Designing a minibinder against an antibiotic biosynthesis monooxygenase

The binder covers a surface built from helices, β-strands and connecting loops on its target, an antibiotic biosynthesis monooxygenase from Pseudomonadota. All structures and binding outcomes here come from computational prediction, not measurement.

Target sequence: MLHIAPQEIAMIVTVFRSRLKADAHADYFDLAPQMSALAQTMPGYISHKVFRAEDGERVIIVEFEDEAGQREWSLNVLHVSAKKQGRANFYAEYNVKVCQVLRESRFKADDS

Starting binder, with 63 residues and three helices: SEEDASVAILFLEEAMTGLLPPKLQKEFVRVAKRRGLSVEDLTPKQMRDVFVESVRKALKKMQ

Co-folded model of the target and the binder:
Amino acid sequence: MLHIAPQEIAMIVTVFRSRLKADAHADYFDLAPQMSALAQTMPGYISHKVFRAEDGERVIIVEFEDEAGQREWSLNVLHVSAKKQGRANFYAEYNVKVCQVLRESRFKADDS
Amino acid sequence: SEEDASVAILFLEEAMTGLLPPKLQKEFVRVAKRRGLSVEDLTPKQMRDVFVESVRKALKKMQ
Repeated sequence: MLHIAPQEIAMIVTVFRSRLKADAHADYFDLAPQMSALAQTMPGYISHKVFRAEDGERVIIVEFEDEAGQREWSLNVLHVSAKKQGRANFYAEYNVKVCQVLRESRFKADDS
Repeated sequence: SEEDASVAILFLEEAMTGLLPPKLQKEFVRVAKRRGLSVEDLTPKQMRDVFVESVRKALKKMQ
């Protein structure tokens, strides 16, 4: 097992950007709470959120503490099947960037 | 259908972004096998049906 440098925090942010094909829809509400509950059980999970731009672009931002090894699922047959169906039937384009956070600054107003 | 597409897209996005928990992945394979389906050849409807059942089972096992 390799020990990577003794960094305190190596938060990973995944940015998935996509555009659906003209007649594809992704309005699904019946499973969203269930998927959120399941995501929160993953080690190192911090958050995720789906955004929709006014021009129809979809962006998903996912944050994990540093569980890069668990992201090796891209070779899993489930992920391969999902990608094949997505490219064939649903997406006009997409890209995924997996990023290491170099610096973060936070603010949250108190509204107790 | 639009619902089938929505569920398949959700599954794909979860898989692409690392949000698909291992327990859910295991349930997906189990459910597909029980239905006599190959995970490499799922139609959007089959993917929806298998995914929905696997989510329900994964949540039940967490309780």

Each candidate carries mutations to the reference, the best binder so far, which at first is the starting design.

1. A5E puts glutamate in the binder's first helix, where alanine rests on target F90. How does this candidate stack up against the reference in predicted binding? Far behind it. The model cannot place it reliably on the target, so there are no contacts to explain the drop.

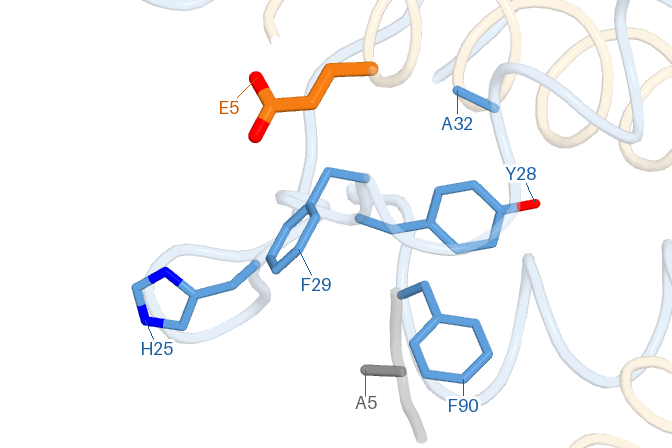
A5E overlaid on the earlier pose near target H25, F29 and F90, with the old side chain gray, the new one orange and target residues blue. These views use one predicted model apiece and draw its polar contacts as dashes; a bond that most other predictions lack is treated as absent in the text.

2. A5E is paired with T17A, both in helix 1, where A5 touches target F90 and T17 meets target F16 and V62. How does the candidate's predicted affinity compare with the reference's? It matches closely. E5 keeps F90 and hydrogen-bonds to the target's H25 backbone, while A17 touches target I60. Glutamate can evidently fit at position 5, though the contacts do not show why it does so here. Neither mutation is kept.

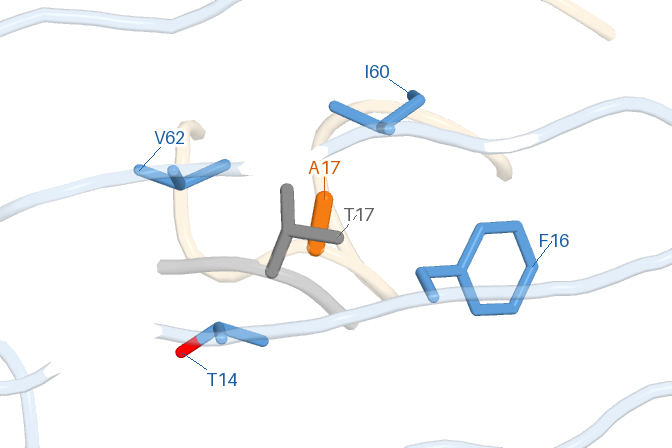
T17A beside target T14, F16, I60 and V62.

3. F11Q replaces a helix 1 phenylalanine that only grazes target L78 and A82. What is the verdict? Very unfavourable, with much weaker predicted binding and no dependable placement. Such light contacts hardly explain the loss; the ring may support the binder's own fold in a way polar glutamine cannot.

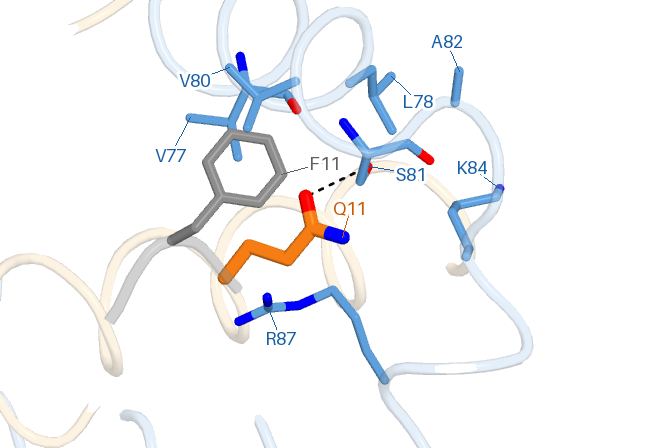
F11Q near target L78, S81 and A82.

4. E14Y changes a helix 1 glutamate lying against target M35. True or false: predicted binding changes very little. False; it improves. Y14 keeps M35 and reaches target H48, both touching it and forming a hydrogen bond. An aromatic ring probably suits the greasy methionine better than a charge does, while still offering the histidine a polar tip. This candidate becomes the reference.

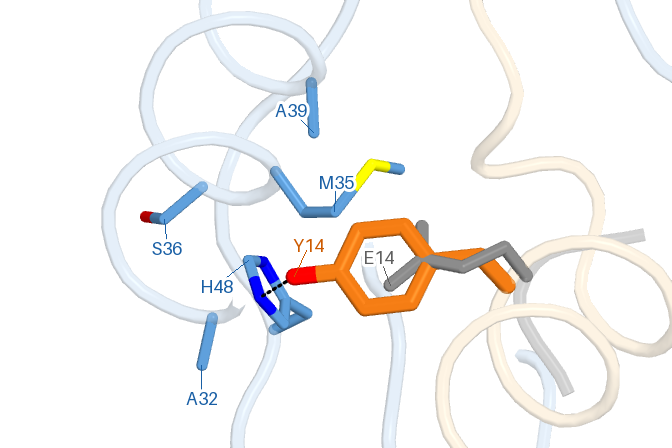
E14Y among target M35, S36, A39 and H48.

5. L20F enlarges a leucine in the loop after helix 1 that brushes target M35, M42, W73 and L78. Where does the candidate stand in predicted binding? Roughly level with the reference. F20 settles against W73 and L78, but binder L10 loses target M35, so gains and losses may cancel. The reference stays.

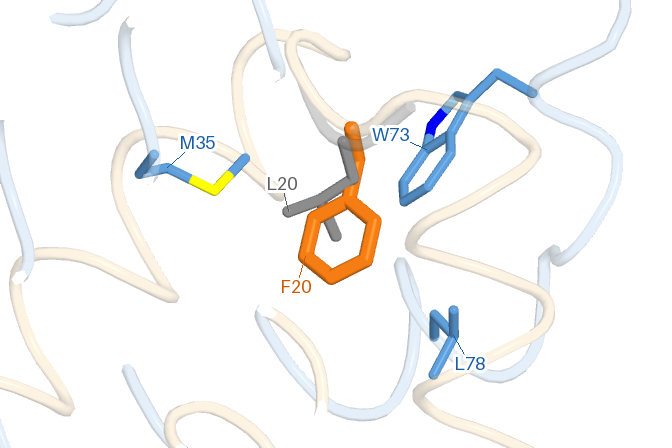
L20F with target M35, W73 and L78.

6. A5E, replacing the alanine against target F90, now goes onto the binder carrying Y14. How does its computed affinity compare? It is close to the reference's, and the mutation is not kept. E5 retains F90 and hydrogen-bonds to the target's H25 backbone. The contrast with candidate 1 suggests that one mutation's predicted effect can depend on the rest of the sequence.

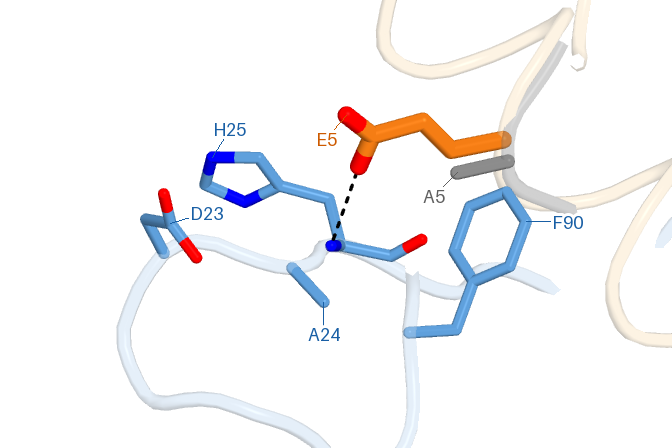
A5E beside target D23, A24, H25 and F90.

7. V39I and E40K alter the loop before helix 3. V39 touches target V77 and L78 and makes a backbone hydrogen bond to target S81; E40 touches V77. What is the verdict on the pair? Neutral: predicted binding is about unchanged. Those contacts persist, and K40 adds a backbone hydrogen bond with target K84. A slightly larger side chain and a charge reversal both seem tolerable here, but neither is adopted.

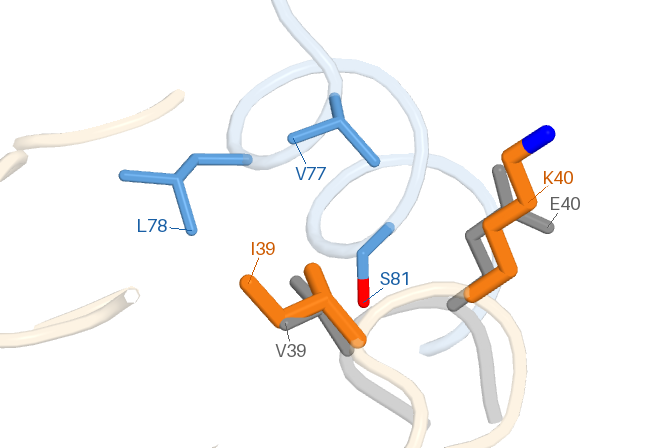
V39I and E40K near target V77, L78 and S81.

8. L10W and L20K replace two leucines: L10 in helix 1 lies on target L31, A32 and M35, and L20 skims target M35, M42, W73 and L78. True or false: predicted binding hardly moves. False; it deteriorates sharply, and no trustworthy complex emerges. Tryptophan may be too bulky, or lysine may dislike its nonpolar surroundings; this pairing cannot tell which.

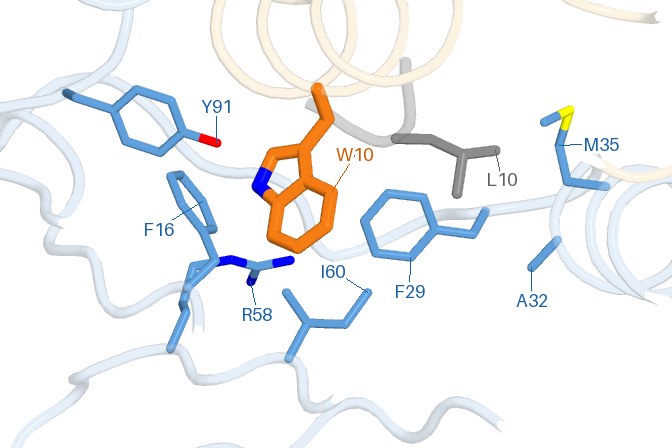
L10W overlaid on the earlier pose near target F29, A32 and M35.

9. A5E accompanies L19Y. A5 touches target F90, while L19, just past helix 1, nestles among target Y45, H48, V62 and F64. How does the candidate fare in predicted binding? It lands far behind the reference, with its position on the target uncertain. A5E alone was neutral on this reference, so suspicion falls on tyrosine, whose ring and hydroxyl may not fit the leucine's pocket.

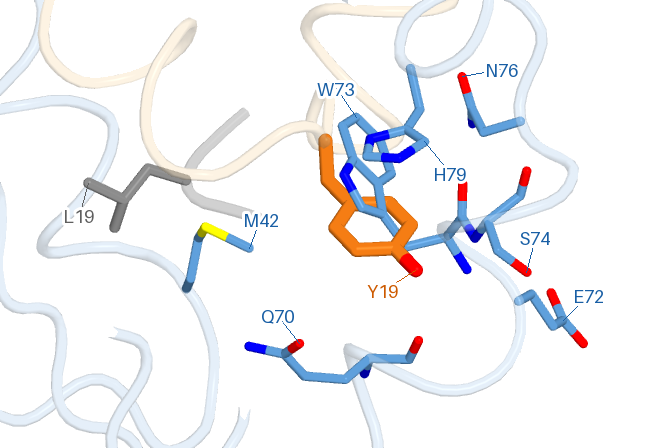
L19Y overlaid on the earlier pose near target M42, Q70, W73 and H79.

10. L12I, P21V and E40Y come together. L12 in helix 1 touches target A82, F90 and Y91; in the loops, P21 touches target L38 and M42, and E40 touches target V77. How does predicted affinity compare? It stays near the reference's. I12 trades Y91 for target Q85, V21 adds target A39, and Y40 remains on V77. Positions 12 and 21 stay nonpolar, which probably preserves their roles. None is retained.

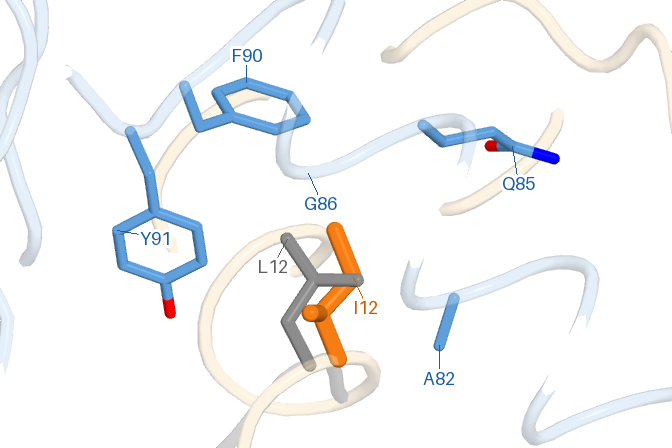
L12I among target A82, Q85, G86, F90 and Y91.

11. E2N removes a charge near the binder's N-terminus, where E2 has only slight contact with target H25. What is the verdict? Neutral, with predicted binding essentially the same. N2 is just as loosely engaged, so this position probably contributes little. The reference stands.

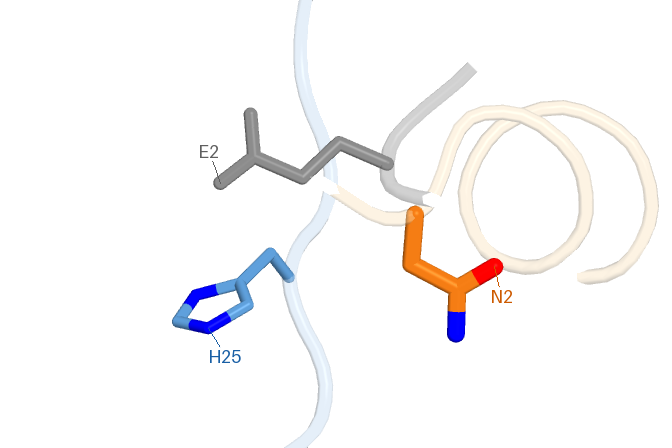
E2N beside target H25.

12. A5E, L20F and L59M are combined. A5 touches target F90, L20 lightly meets target M35, M42, W73 and L78, and L59 in helix 3 lies on target Q34 and L38. True or false: predicted binding is little affected. False; it improves. M59 adds target A37, F20 rests on target W73, and E5 only grazes target A24 and F90. Flexible methionine may follow the target helix better, but it is never tested alone, and the other two were individually neutral on this reference. The credit belongs to the combination, which becomes the reference.

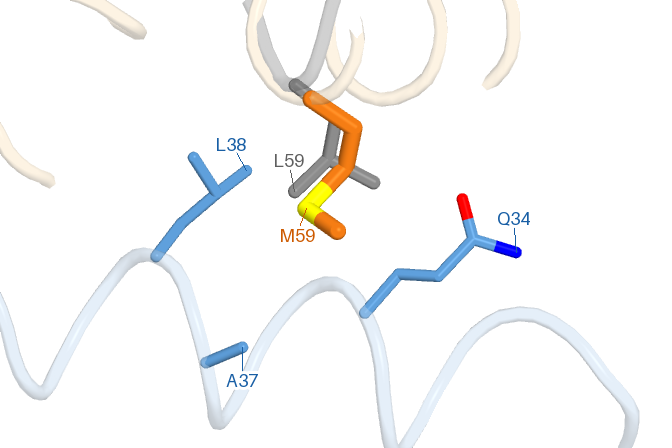
L59M against target Q34, A37 and L38.

13. L12S and L19F change two leucines: L12 contacts target A82, G86, F90 and Y91, and L19 contacts target A39, Y45, H48, V62 and F64. How does the candidate stack up in predicted binding? Far behind the reference. S12 hardly reaches its neighbours, F19 gains target M42 but loses A39 and H48, and binder Y14 loses packing too. Serine probably leaves a gap, while phenylalanine may crowd the pocket; either could be responsible.

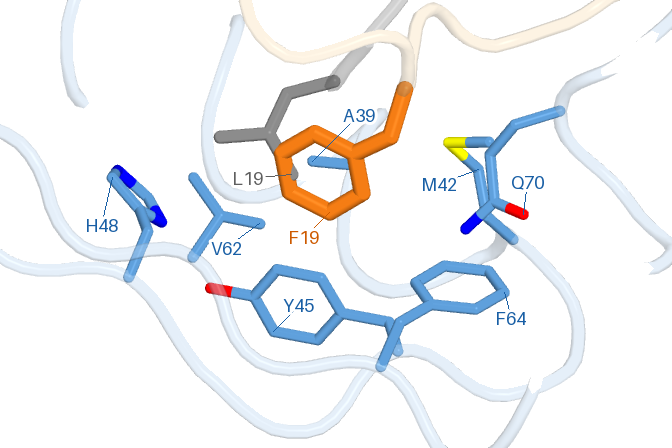
L19F among target M42, Y45, H48, V62 and F64.

14. E3K, Y14R and M16V are made together. E3, near the N-terminus, has no lasting target contact; Y14 touches target M35, S36, A39 and H48, hydrogen-bonding to the last; M16 in helix 1 touches target F16, A82, K83 and Y94. How does computed affinity compare? It falls short of the reference's. K3 meets target F29, but R14 keeps only M35 and V16 only F16. The lost contacts plausibly explain the decline, though the mutations cannot be separated.

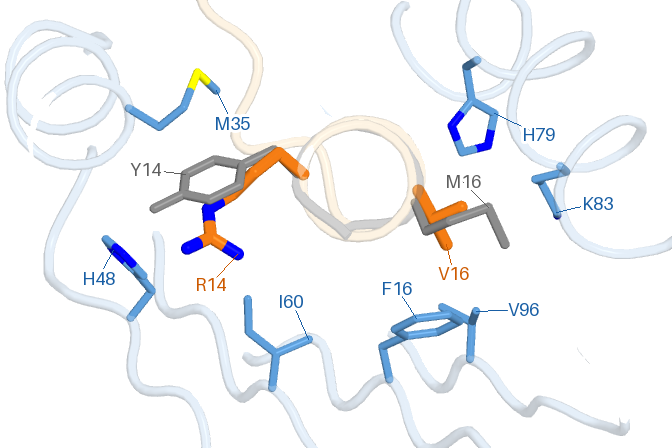
M16V and Y14R near target F16, M35, H48 and K83.

15. Y14V alone replaces the tyrosine that spans target M35, S36, A39 and H48. What is the verdict? Unfavourable, with weaker predicted binding. V14 touches only M35, and the hydrogen bond to H48 disappears. Nonpolar character alone seems insufficient: tyrosine's reach and hydroxyl probably matter.

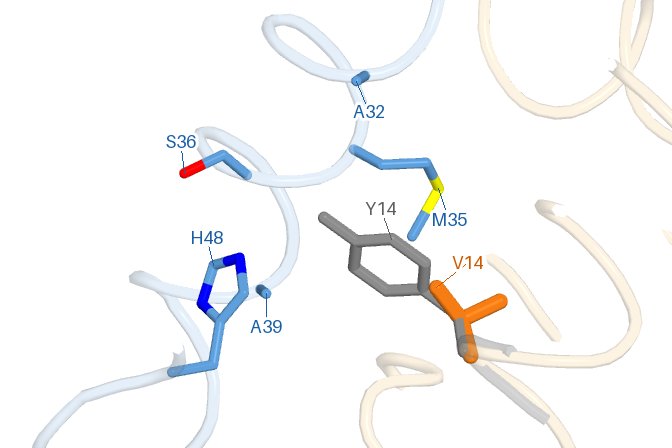
Y14V beside target M35, S36, A39 and H48.

16. L19M and P21R alter the loop after helix 1, where L19 sits among target A39, Y45, H48, V62 and F64, and P21 lies on target L38, A39 and M42. True or false: predicted binding barely shifts. False; it deteriorates greatly. M19 loses Y45 and F64, while R21 hydrogen-bonds to target T41 but loses A39. Unbranched methionine may fill the pocket poorly, or arginine may suit the nonpolar patch less than proline does.

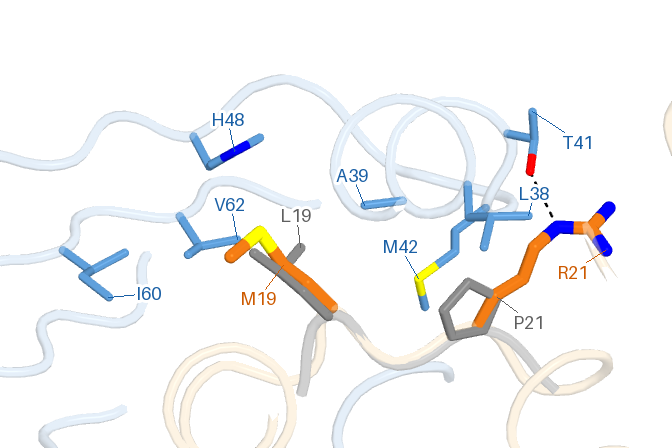
L19M and P21R near target L38, T41, M42, H48 and V62.

17. E3S and A15I replace a glutamate with no steady partner and a helix 1 alanine that makes a backbone hydrogen bond to target W73. Where does this candidate stand in predicted binding? Ahead of the reference. S3 remains unengaged, whereas I15 lies against target L78 and H79, with a backbone hydrogen bond to H79. Isoleucine probably fills space that alanine left open, though removing the charge at position 3 could also help. Both mutations enter the reference.

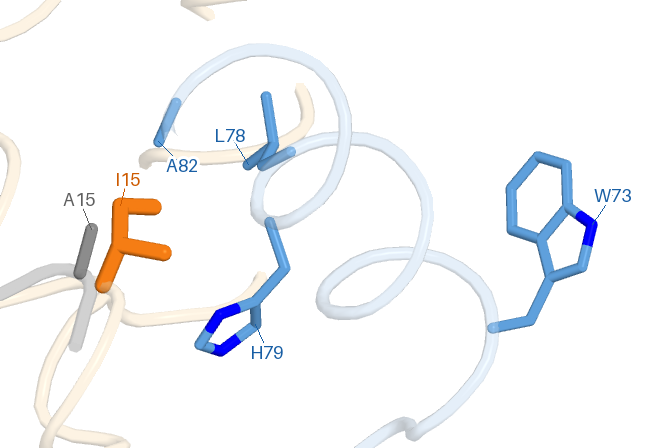
A15I among target W73, L78, H79 and A82.

18. I9Y comes with P22N. I9 in helix 1 touches target L20, A26 and F90, and P22, at the start of helix 2, just brushes target M42. How does predicted affinity compare? It falls far short of the reference's. Y9 leaves F90 for target Y91 and R58, hydrogen-bonding to the arginine, while binder E13 loses its hydrogen bond to Y91. N22 makes no stable contact. Tyrosine may disturb the polar network around E13, or losing proline may loosen the binder's turn.

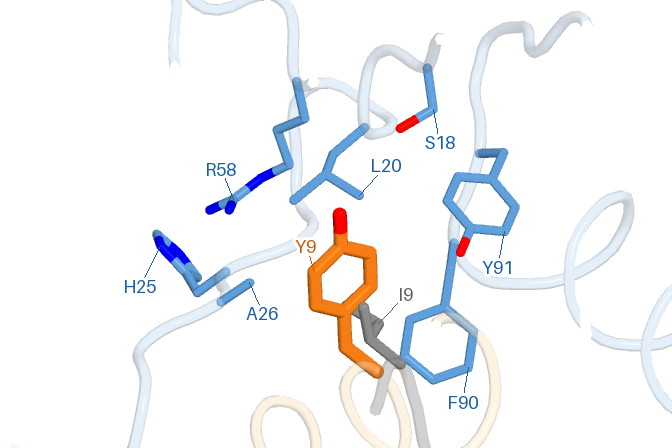
I9Y near target L20, A26, R58, F90 and Y91.

19. I9L, M16S and V55W are combined. I9 touches target L20, A26 and F90; M16 touches target F16, Y91 and Y94; V55 in helix 3 touches target L31, Q34 and M35. What is the verdict? Strongly unfavourable, with much weaker predicted binding. L9 swaps A26 for Y91, S16 keeps only F16, and W55 keeps only Q34. Serine may be too short and tryptophan too large, but no single mutation can be blamed.

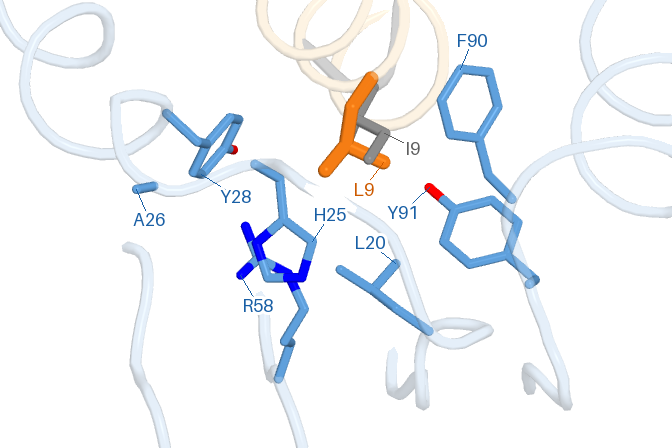
I9L near target L20, A26, F90 and Y91.

The best design overall is candidate 17, which carries E3S, A5E, E14Y, A15I, L20F and L59M. Its interface is modelled with confidence, and its predicted binding is far better than the starting design's.

Final sequence: SESDESVAILFLEYIMTGLFPPKLQKEFVRVAKRRGLSVEDLTPKQMRDVFVESVRKAMKKMQ

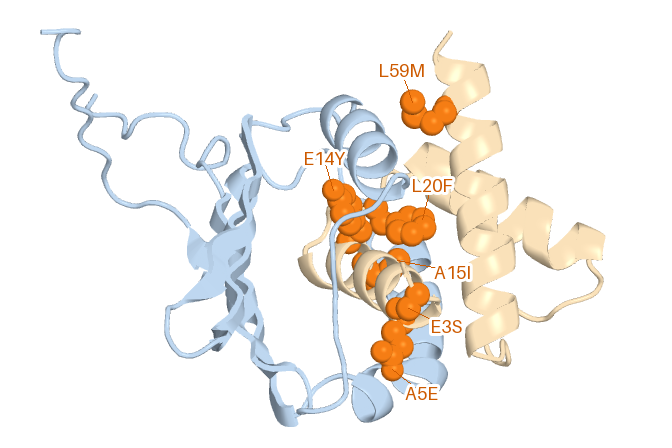
The final complex, with the target pale blue, the binder pale orange and side chains that differ from the start as orange spheres.

The predictions favor a largely nonpolar interface carried by the binder's first helix and the following loop. The clearest preference is for tyrosine at position 14, covering target M35 and hydrogen-bonding to target H48. Isoleucine at 15, against target L78 and H79, also looks useful. The best design keeps I9 and L12 near target F90, L10 on target L31 and M35, M16 among the target's aromatic rings, and L19 in the pocket by target Y45, V62 and F64. Binder E13 supplies a salt bridge to target R58, and binder F51, V55 and M59 line the target helix from L31 to L38.

The predictions argue against making position 11 polar or shortening position 14. They also discourage replacing L19 or I9, shrinking M16, putting serine at 12 and placing tryptophan at 10 or 55, although those changes were seen only in combination. Positions 2, 39 and 40 appear tolerant. Extra hydrogen bonds do not guarantee better predicted binding: this target seems to favor them when the surrounding nonpolar fit is preserved.